User: A tryptophan sits in a loop at this site on a bacterial HNH endonuclease signature motif containing protein, and I have an 88-residue minibinder against it.

Target: MRSKNKPAPTKAEKAHADRLASMACVVCGSPGPSTVHHIKQRSFWYCVPLCQDCHQGPMLGIHGQKRAWTLAKMDETDALAATIERLNG

Starting binder: NLRFLEPFLRNMHLREQERQARMAGYPYQGEEPDPRVRLSDEDRRFLRDLIDRLERRAERAAAEGGSPEARRRVARLREIARELREAL

This is the structural model for those sequences.
């Protein structure tokens, strides 16, 4: 179970988040800066870059109706795979 | 259970930092990856699903064309999948 009082990110964790935030959305391709979506109940490292619409949008976003994800035929595992590909490109 | 990918993704991040330093012409002096981290059975199941997704991405890229760029992408995706399998 993850603690609500997790300490501040390490330098490596911050660098990871900053790198993701500079990327285009892995779902729709919208150029950055992106928000960083932390896959629920997963570590800081299981993150993907999403534009605001694909992240928080009530119709399009992962936290809403997920329409952008359905159109792209992606789930969170696909998004993580795409993110890992970029990180190792 | 969520921490099962932390060591893997941390290692991948460290390798990227090393590559970027090399491209800039500087030696990398950061933290070394640790390949000794063990994974639980549930962690391994998730990792296998992720590996399958990477391999399917490689298959789609190969089917879309044989350009040099496509071939490099396919090789990169397959290498990532191979590295993940070594963690199993």
């Amino acid at each position: 179970m993850r603690s609500k009082n997790k300490p501040a990110p390490t330098k490596a964790e911050k660098a990871h988040a900053d790198r993701l935030a500079s990327m285009a959305c892995v779902v729709c391709g919208s150029p950055g800066p992106s928000t960083v979506h932390h896959i629920k109940q997963r570590s800081f490292w299981y993150c993907v870059p999403l534009c605001q619409d694909c992240h928080q949008g009530p119709m399009l976003g992962i936290h809403g109706q997920k329409r952008a994800w359905t159109l792209a035929k992606m789930d969170e595992t696909d998004a993580l795979a795409a993110t890992i590909e970029r990180l190792n490109g | 259970n969520l921490r099962f990918l932390e060591p893997f993704l941390r290692n991948m991040h460290l390798r990227e930092q090393e590559r970027q330093a090399r491209m800039a012409g500087y030696p990398y002096q950061g933290e070394e990856p640790d390949p000794r981290v063990r994974l639980s059975d549930e962690d391994r199941r998730f990792l296998r699903d992720l590996i399958d997704r990477l391999e399917r991405r490689a298959e789609r890229a190969a089917a879309e064309g044989g350009s040099p760029e496509a071939r490099r992408r396919v090789a990169r995706l397959r290498e990532i999948a191979r590295e993940l399998r070594e963690a199993l």

How do they meet?

Reply: Every structure and outcome here is a computed prediction, not a measurement. The binder's first helix lies against the target loop carrying Trp45 and Tyr46. Its second and third helices cover the target helix running from Thr77 to Asn88. Each step makes swaps in the baseline, the best binder so far.

User: What happens with L50W, R76K and L77M?

Reply: Binder Leu50 rests on target Thr77, Leu80, Ala81 and Ile84, Arg76 on target Asn88 and Gly89, and Leu77 on target Glu85. The modelled interface deteriorates sharply, and no reliable placement emerges. Tryptophan may be too bulky for the leucine's spot, though any of the swaps could contribute.

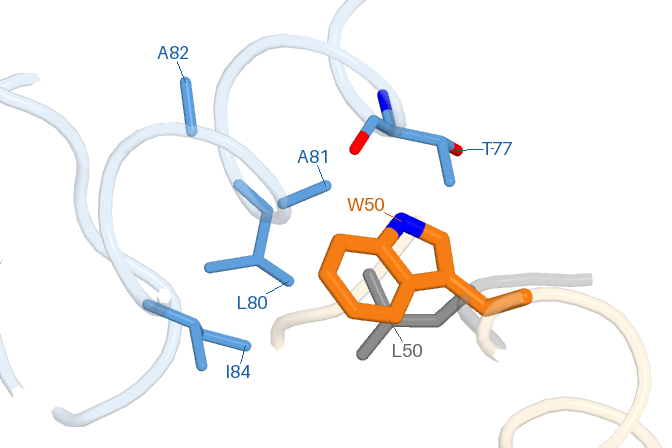
L50W overlaid on the earlier pose, with the old side chain gray, the new one orange, and target Thr77, Leu80, Ala81, Ala82 and Ile84 blue. Each close-up shows one of several predicted models, with close polar atoms joined by dashes; some don't hold up in repeat predictions, and the text doesn't count them.

User: And Q20E with R57N?

Reply: Binder Gln20 has no stable contact, while Arg57 lies over target Ala81 and Ala82 and forms a salt bridge with Glu85. This step is predicted to weaken binding greatly. Position 20 stays free, and Asn57 only grazes target Ala81 and Glu85, probably lacking the reach and charge to replace arginine.

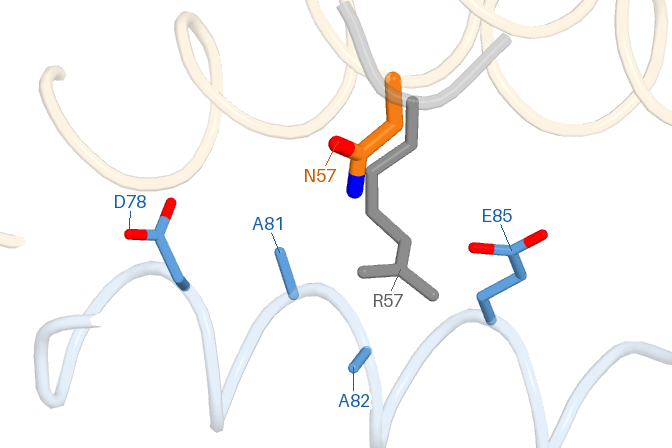
R57N beside target Asp78, Ala81, Ala82 and Glu85.

User: What about H13E and L50E?

Reply: Binder His13 has no lasting partner, and Leu50 covers the patch around target Leu80. The modelled interface deteriorates severely, leaving the binder's position uncertain. A likely cause is the cost of burying a charge against a mostly nonpolar surface.

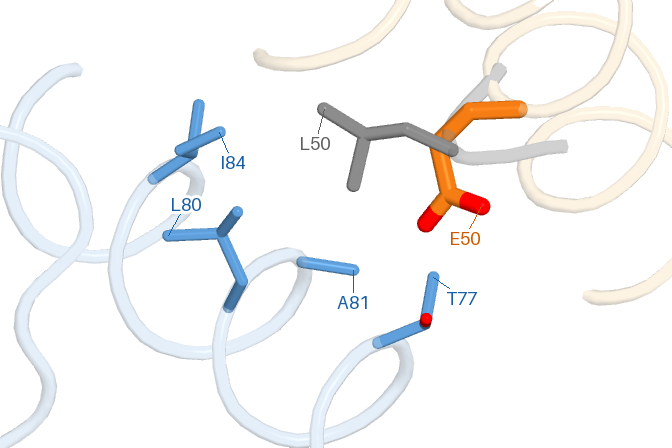
L50E overlaid on the earlier pose, with target Thr77, Leu80, Ala81 and Ile84.

User: How do R3D, R19E and L50F fare?

Reply: Of the original binder residues, only Leu50 holds the target, at that same patch. Predicted binding is much weaker. Phe50 keeps the leucine's partners, Asp3 pairs with target Lys40, and Glu19 stays free. However, the binder shifts, and its Phe46 and Ile80 lose target Leu80 and Ile84, respectively. The larger ring may push its neighbours away.

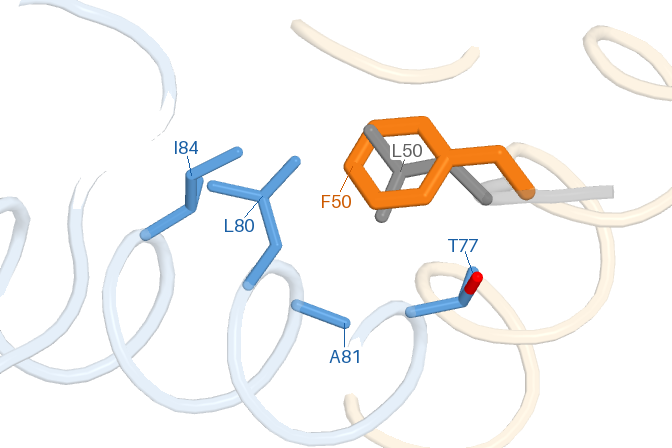
L50F against target Thr77, Leu80, Ala81 and Ile84.

User: What do R3K, F8D and M12Q do?

Reply: Binder Arg3, Phe8 and Met12 have no consistent target contacts. The modelled interface is about as good as before, so the baseline stays. The pose moves, but the replacements find no partners either.

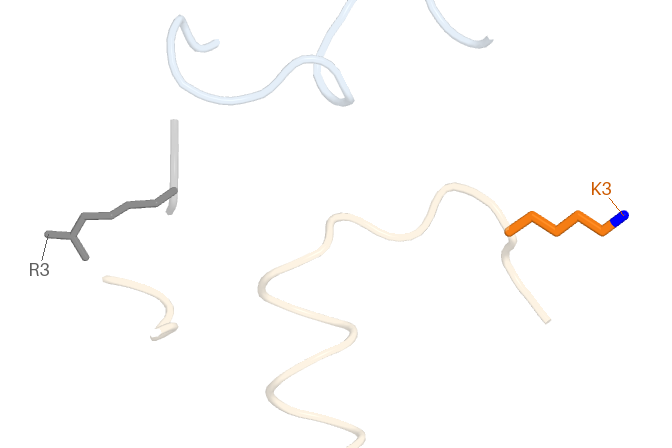
R3K, with the old binder overlaid on the new pose and no target residue near enough to draw.

User: And R3M with E16Q?

Reply: Neither binder Arg3 nor Glu16 steadily engages the target. Predicted binding is essentially unchanged. Met3 brushes target Trp45, Gln16 stays free, and binder Leu5 loses target Tyr46, apparently at little cost.

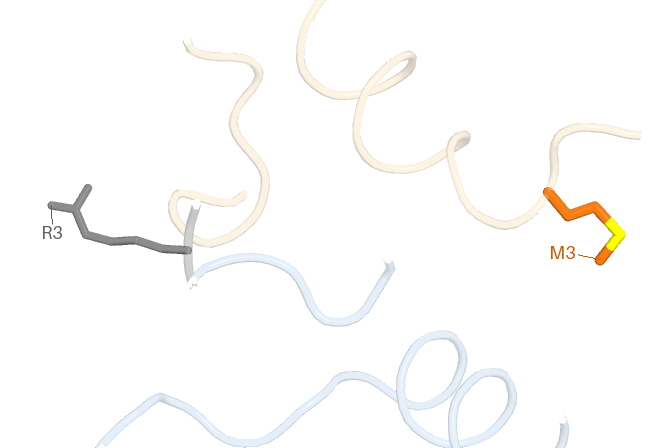
R3M, with the old binder overlaid on the new pose and no target residue in drawing range.

User: What about L2P, E6L and M12A?

Reply: Binder Glu6 lies against target Ser43 and Trp45 and has a backbone hydrogen bond to Tyr46, while binder Leu2 and Met12 are unengaged. The modelled interface holds level. In a shifted pose, Pro2 grazes target Asn88, Leu6 skims target His16, Trp45 and Ile84, and Ala12 stays free. Binder Leu5 trades target Tyr46 for Ile84, suggesting a loosely seated first helix.

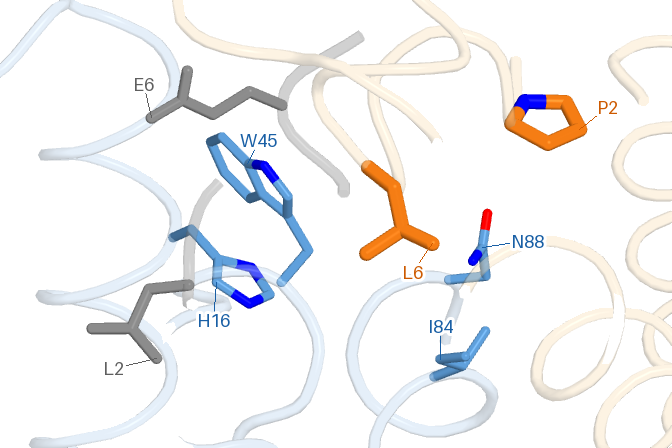
E6L and L2P near target His16, Trp45, Ile84 and Asn88, with the old binder overlaid on the new pose.

User: And L2P, H13A and R38Q?

Reply: Binder Leu2, His13 and Arg38 all lack stable partners. Again, predicted binding hardly moves. Only Ala13 gains contacts, with target His16 and Trp45, and they bring no evident benefit. The starting design remains the baseline.

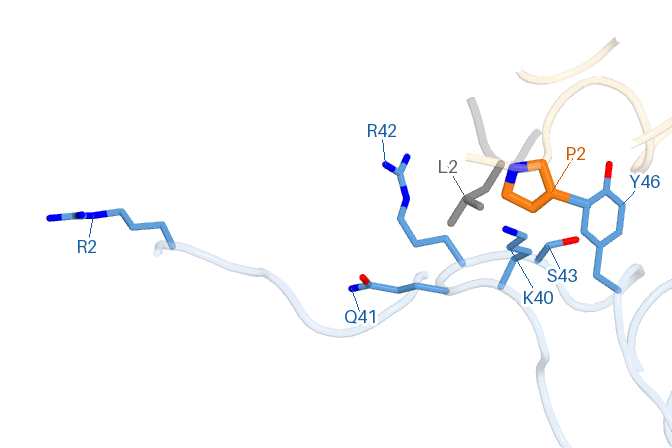
L2P with target Arg2, Lys40, Gln41, Arg42, Ser43 and Tyr46.

User: What comes of F4Y and R36N?

Reply: Binder Phe4 just brushes target Tyr46, and Arg36 has no steady partner. The modelled interface improves, making this the new baseline. The binder resettles with Tyr4 against target His16, Trp45, Ile84 and Leu87, hydrogen bonded to the Trp45 backbone. Binder Leu2, Phe8 and Asn11 gain target Asn88, Leu80 and Ser43, respectively. Tyrosine's added hydroxyl plausibly helps seat the helix, since Asn36 stays free, but the swaps are not tested separately.

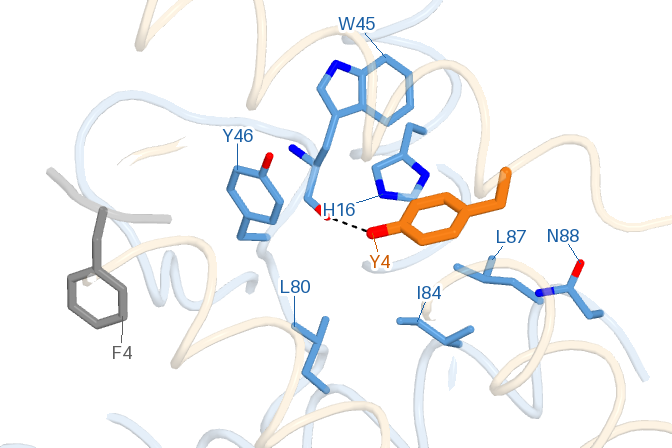
F4Y among target His16, Trp45, Tyr46, Ile84 and Leu87, with the old binder overlaid on the new pose.

User: How about L2V, L50F and I80M?

Reply: Binder Leu2 now touches target Asn88, Leu50 covers its usual patch, and Ile80 meets target Ile84 and Asn88. These swaps are predicted to weaken binding substantially. Val2 barely reaches target Asn88, Met80 keeps only target Ile84, and Phe50 loses target Thr77. First-helix contacts also slip as the pose shifts, again suggesting that extra bulk at position 50 disturbs the fit.

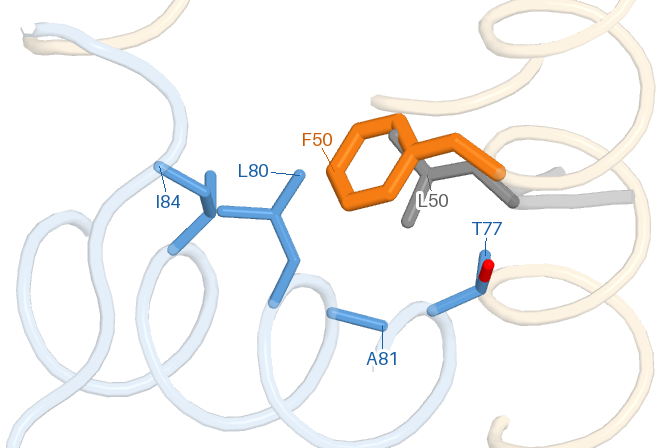
L50F beside target Thr77, Leu80, Ala81 and Ile84.

User: What happens with Y4F, F8L and R53S?

Reply: Binder Tyr4 bonds to the target's Trp45 backbone, and Phe8 contacts target Trp45, Tyr46 and Leu80. Binder Arg53 forms salt bridges with target Asp75 and Asp78. The modelled interface deteriorates. Phe4 meets target Trp45, Tyr46 and Ile84 without the hydrogen bond, Leu8 disengages, and Ser53 only hydrogen bonds to target Asp78. Each loss could matter.

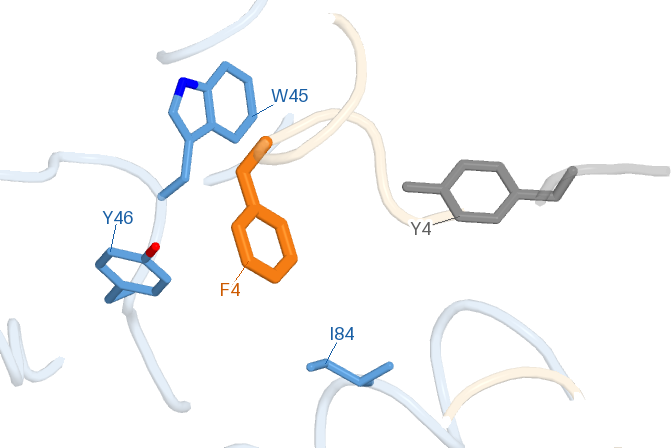
Y4F near target Trp45, Tyr46 and Ile84, with the old binder overlaid on the new pose.

User: And P7Q, M12A and R53K?

Reply: Binder Pro7 rests on target Trp45, Met12 on target Tyr46, and Arg53 pairs with the two target aspartates. Binding is predicted to weaken. Lys53 preserves both salt bridges, but Gln7 disengages and Ala12 merely grazes target Asn88 in a shifted pose. Lost packing on the target's aromatic loop seems the likelier cause.

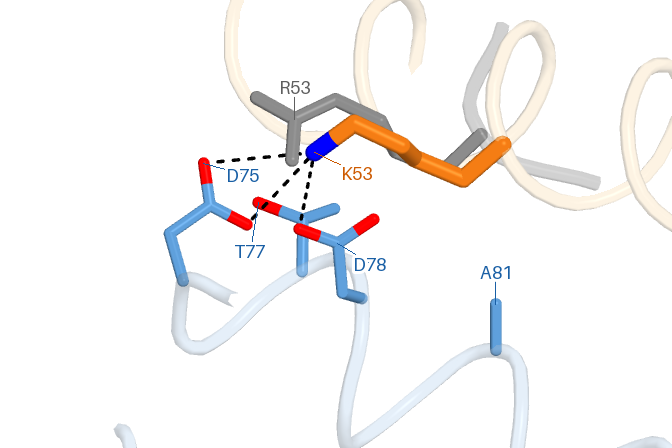
R53K with target Asp75, Thr77, Asp78 and Ala81.

User: What do N1S, P7E and M12I do?

Reply: Binder Asn1 lightly touches target Asn88, while Pro7 and Met12 sit on the aromatic loop. This step is predicted to strengthen binding and becomes the baseline. Ser1 remains marginal. Glu7 keeps target Trp45 and adds a salt bridge to Arg19, while Ile12 covers target Trp45 and Tyr46. Binder Tyr4 and Leu5 gain backbone hydrogen bonds to target Asn88, and binder Arg15 reaches target Pro7. Adding a charge pair while keeping the rings covered may outweigh the contacts lost, such as binder Phe8 on target Leu80.

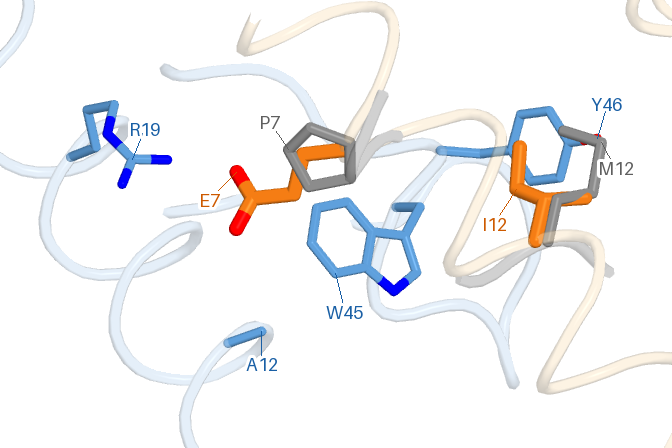
P7E and M12I with target Ala12, Arg19, Trp45 and Tyr46, the old binder overlaid on the new pose.

User: What about R22V, D43K and R57W?

Reply: Binder Arg22 is free, Asp43 pairs with target Lys40 and hydrogen bonds to Tyr46, and binder Arg57 pairs with target Glu85. The modelled interface deteriorates. Val22 stays free, Lys43 only brushes target Tyr46, and Trp57 lies on target Asp78, Ala81 and Ala82. The added packing probably cannot repay the lost salt bridges.

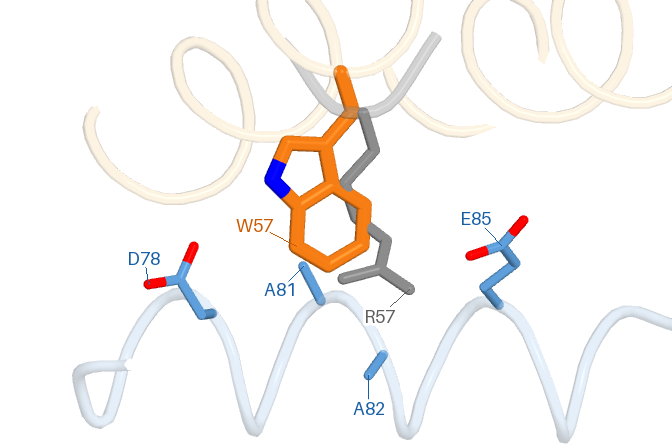
R57W against target Asp78, Ala81, Ala82 and Glu85.

User: How do Y4F, L50F and E86R fare?

Reply: Binder Tyr4 now contacts target Arg19, Leu87 and Asn88, Leu50 covers target Leu80, Ala81 and Ile84, and binder Glu86 is free. Predicted binding weakens sharply. Phe50 stays on the patch and Arg86 finds no partner, but the pose shifts, Phe4 disengages, and binder Glu7 loses target Arg19. Both phenylalanine swaps echo earlier setbacks, so either could be responsible.

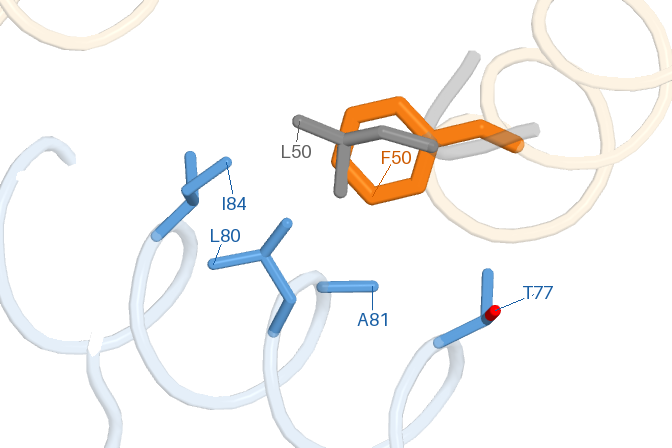
L50F with target Thr77, Leu80, Ala81 and Ile84.

User: And L2Y, R15Y and E42A?

Reply: Binder Leu2 touches target Asn88, and Glu42 pairs with target Lys40. Binder Arg15 lies on target Pro7 and Phe44, bonds to the Ala8 backbone and pairs with Glu13. The modelled interface deteriorates. As the binder shifts, Tyr2 finds target His16 and Arg19, but Tyr15 only skims target Arg2 and Gln41, and Ala42 lets go. Losing those charge pairs plausibly explains the decline.

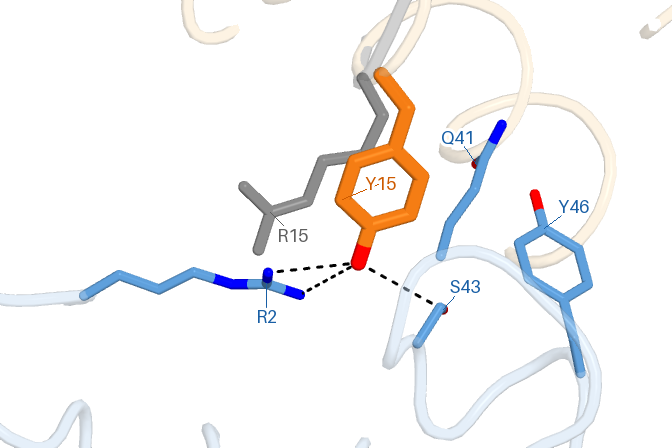
R15Y near target Arg2, Gln41, Ser43 and Tyr46, with the old binder overlaid on the new pose.

User: Which design is best overall?

Reply: It is the baseline carrying F4Y and R36N, followed by N1S, P7E and M12I. Its interface is confidently modelled and much improved over the start.

Final binder: SLRYLEEFLRNIHLREQERQARMAGYPYQGEEPDPNVRLSDEDRRFLRDLIDRLERRAERAAAEGGSPEARRRVARLREIARELREAL

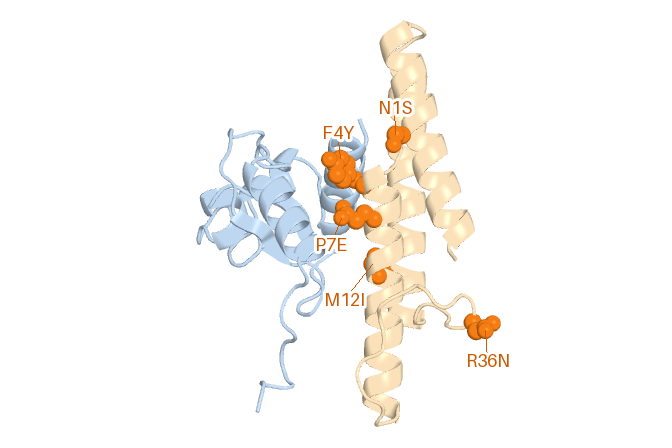
The final complex, with the target pale blue, the binder pale orange and side chains changed from the start as orange spheres.

User: So what does this target want from a binder?

Reply: The predictions favor a snug nonpolar centre bordered by matched charges. Leucine suits binder position 50, over target Leu80, Ala81 and Ile84. Every design with an aromatic residue or glutamate there fares far worse, although other swaps always accompany it. On the first helix, they favor tyrosine at 4, with Phe8 and Ile12 covering target Trp45 and Tyr46.

Around that centre, they favor acidic binder residues at 7 for target Arg19, and at 42 and 43 for target Lys40. Long, positive side chains suit position 15 for target Glu13, 53 for target Asp75 and Asp78, and 57, 73 and 76 for target Glu85. The predictions argue against crowding or charging position 50, stripping packing from the aromatic loop, and trading salt bridges for short side chains or aromatic bulk.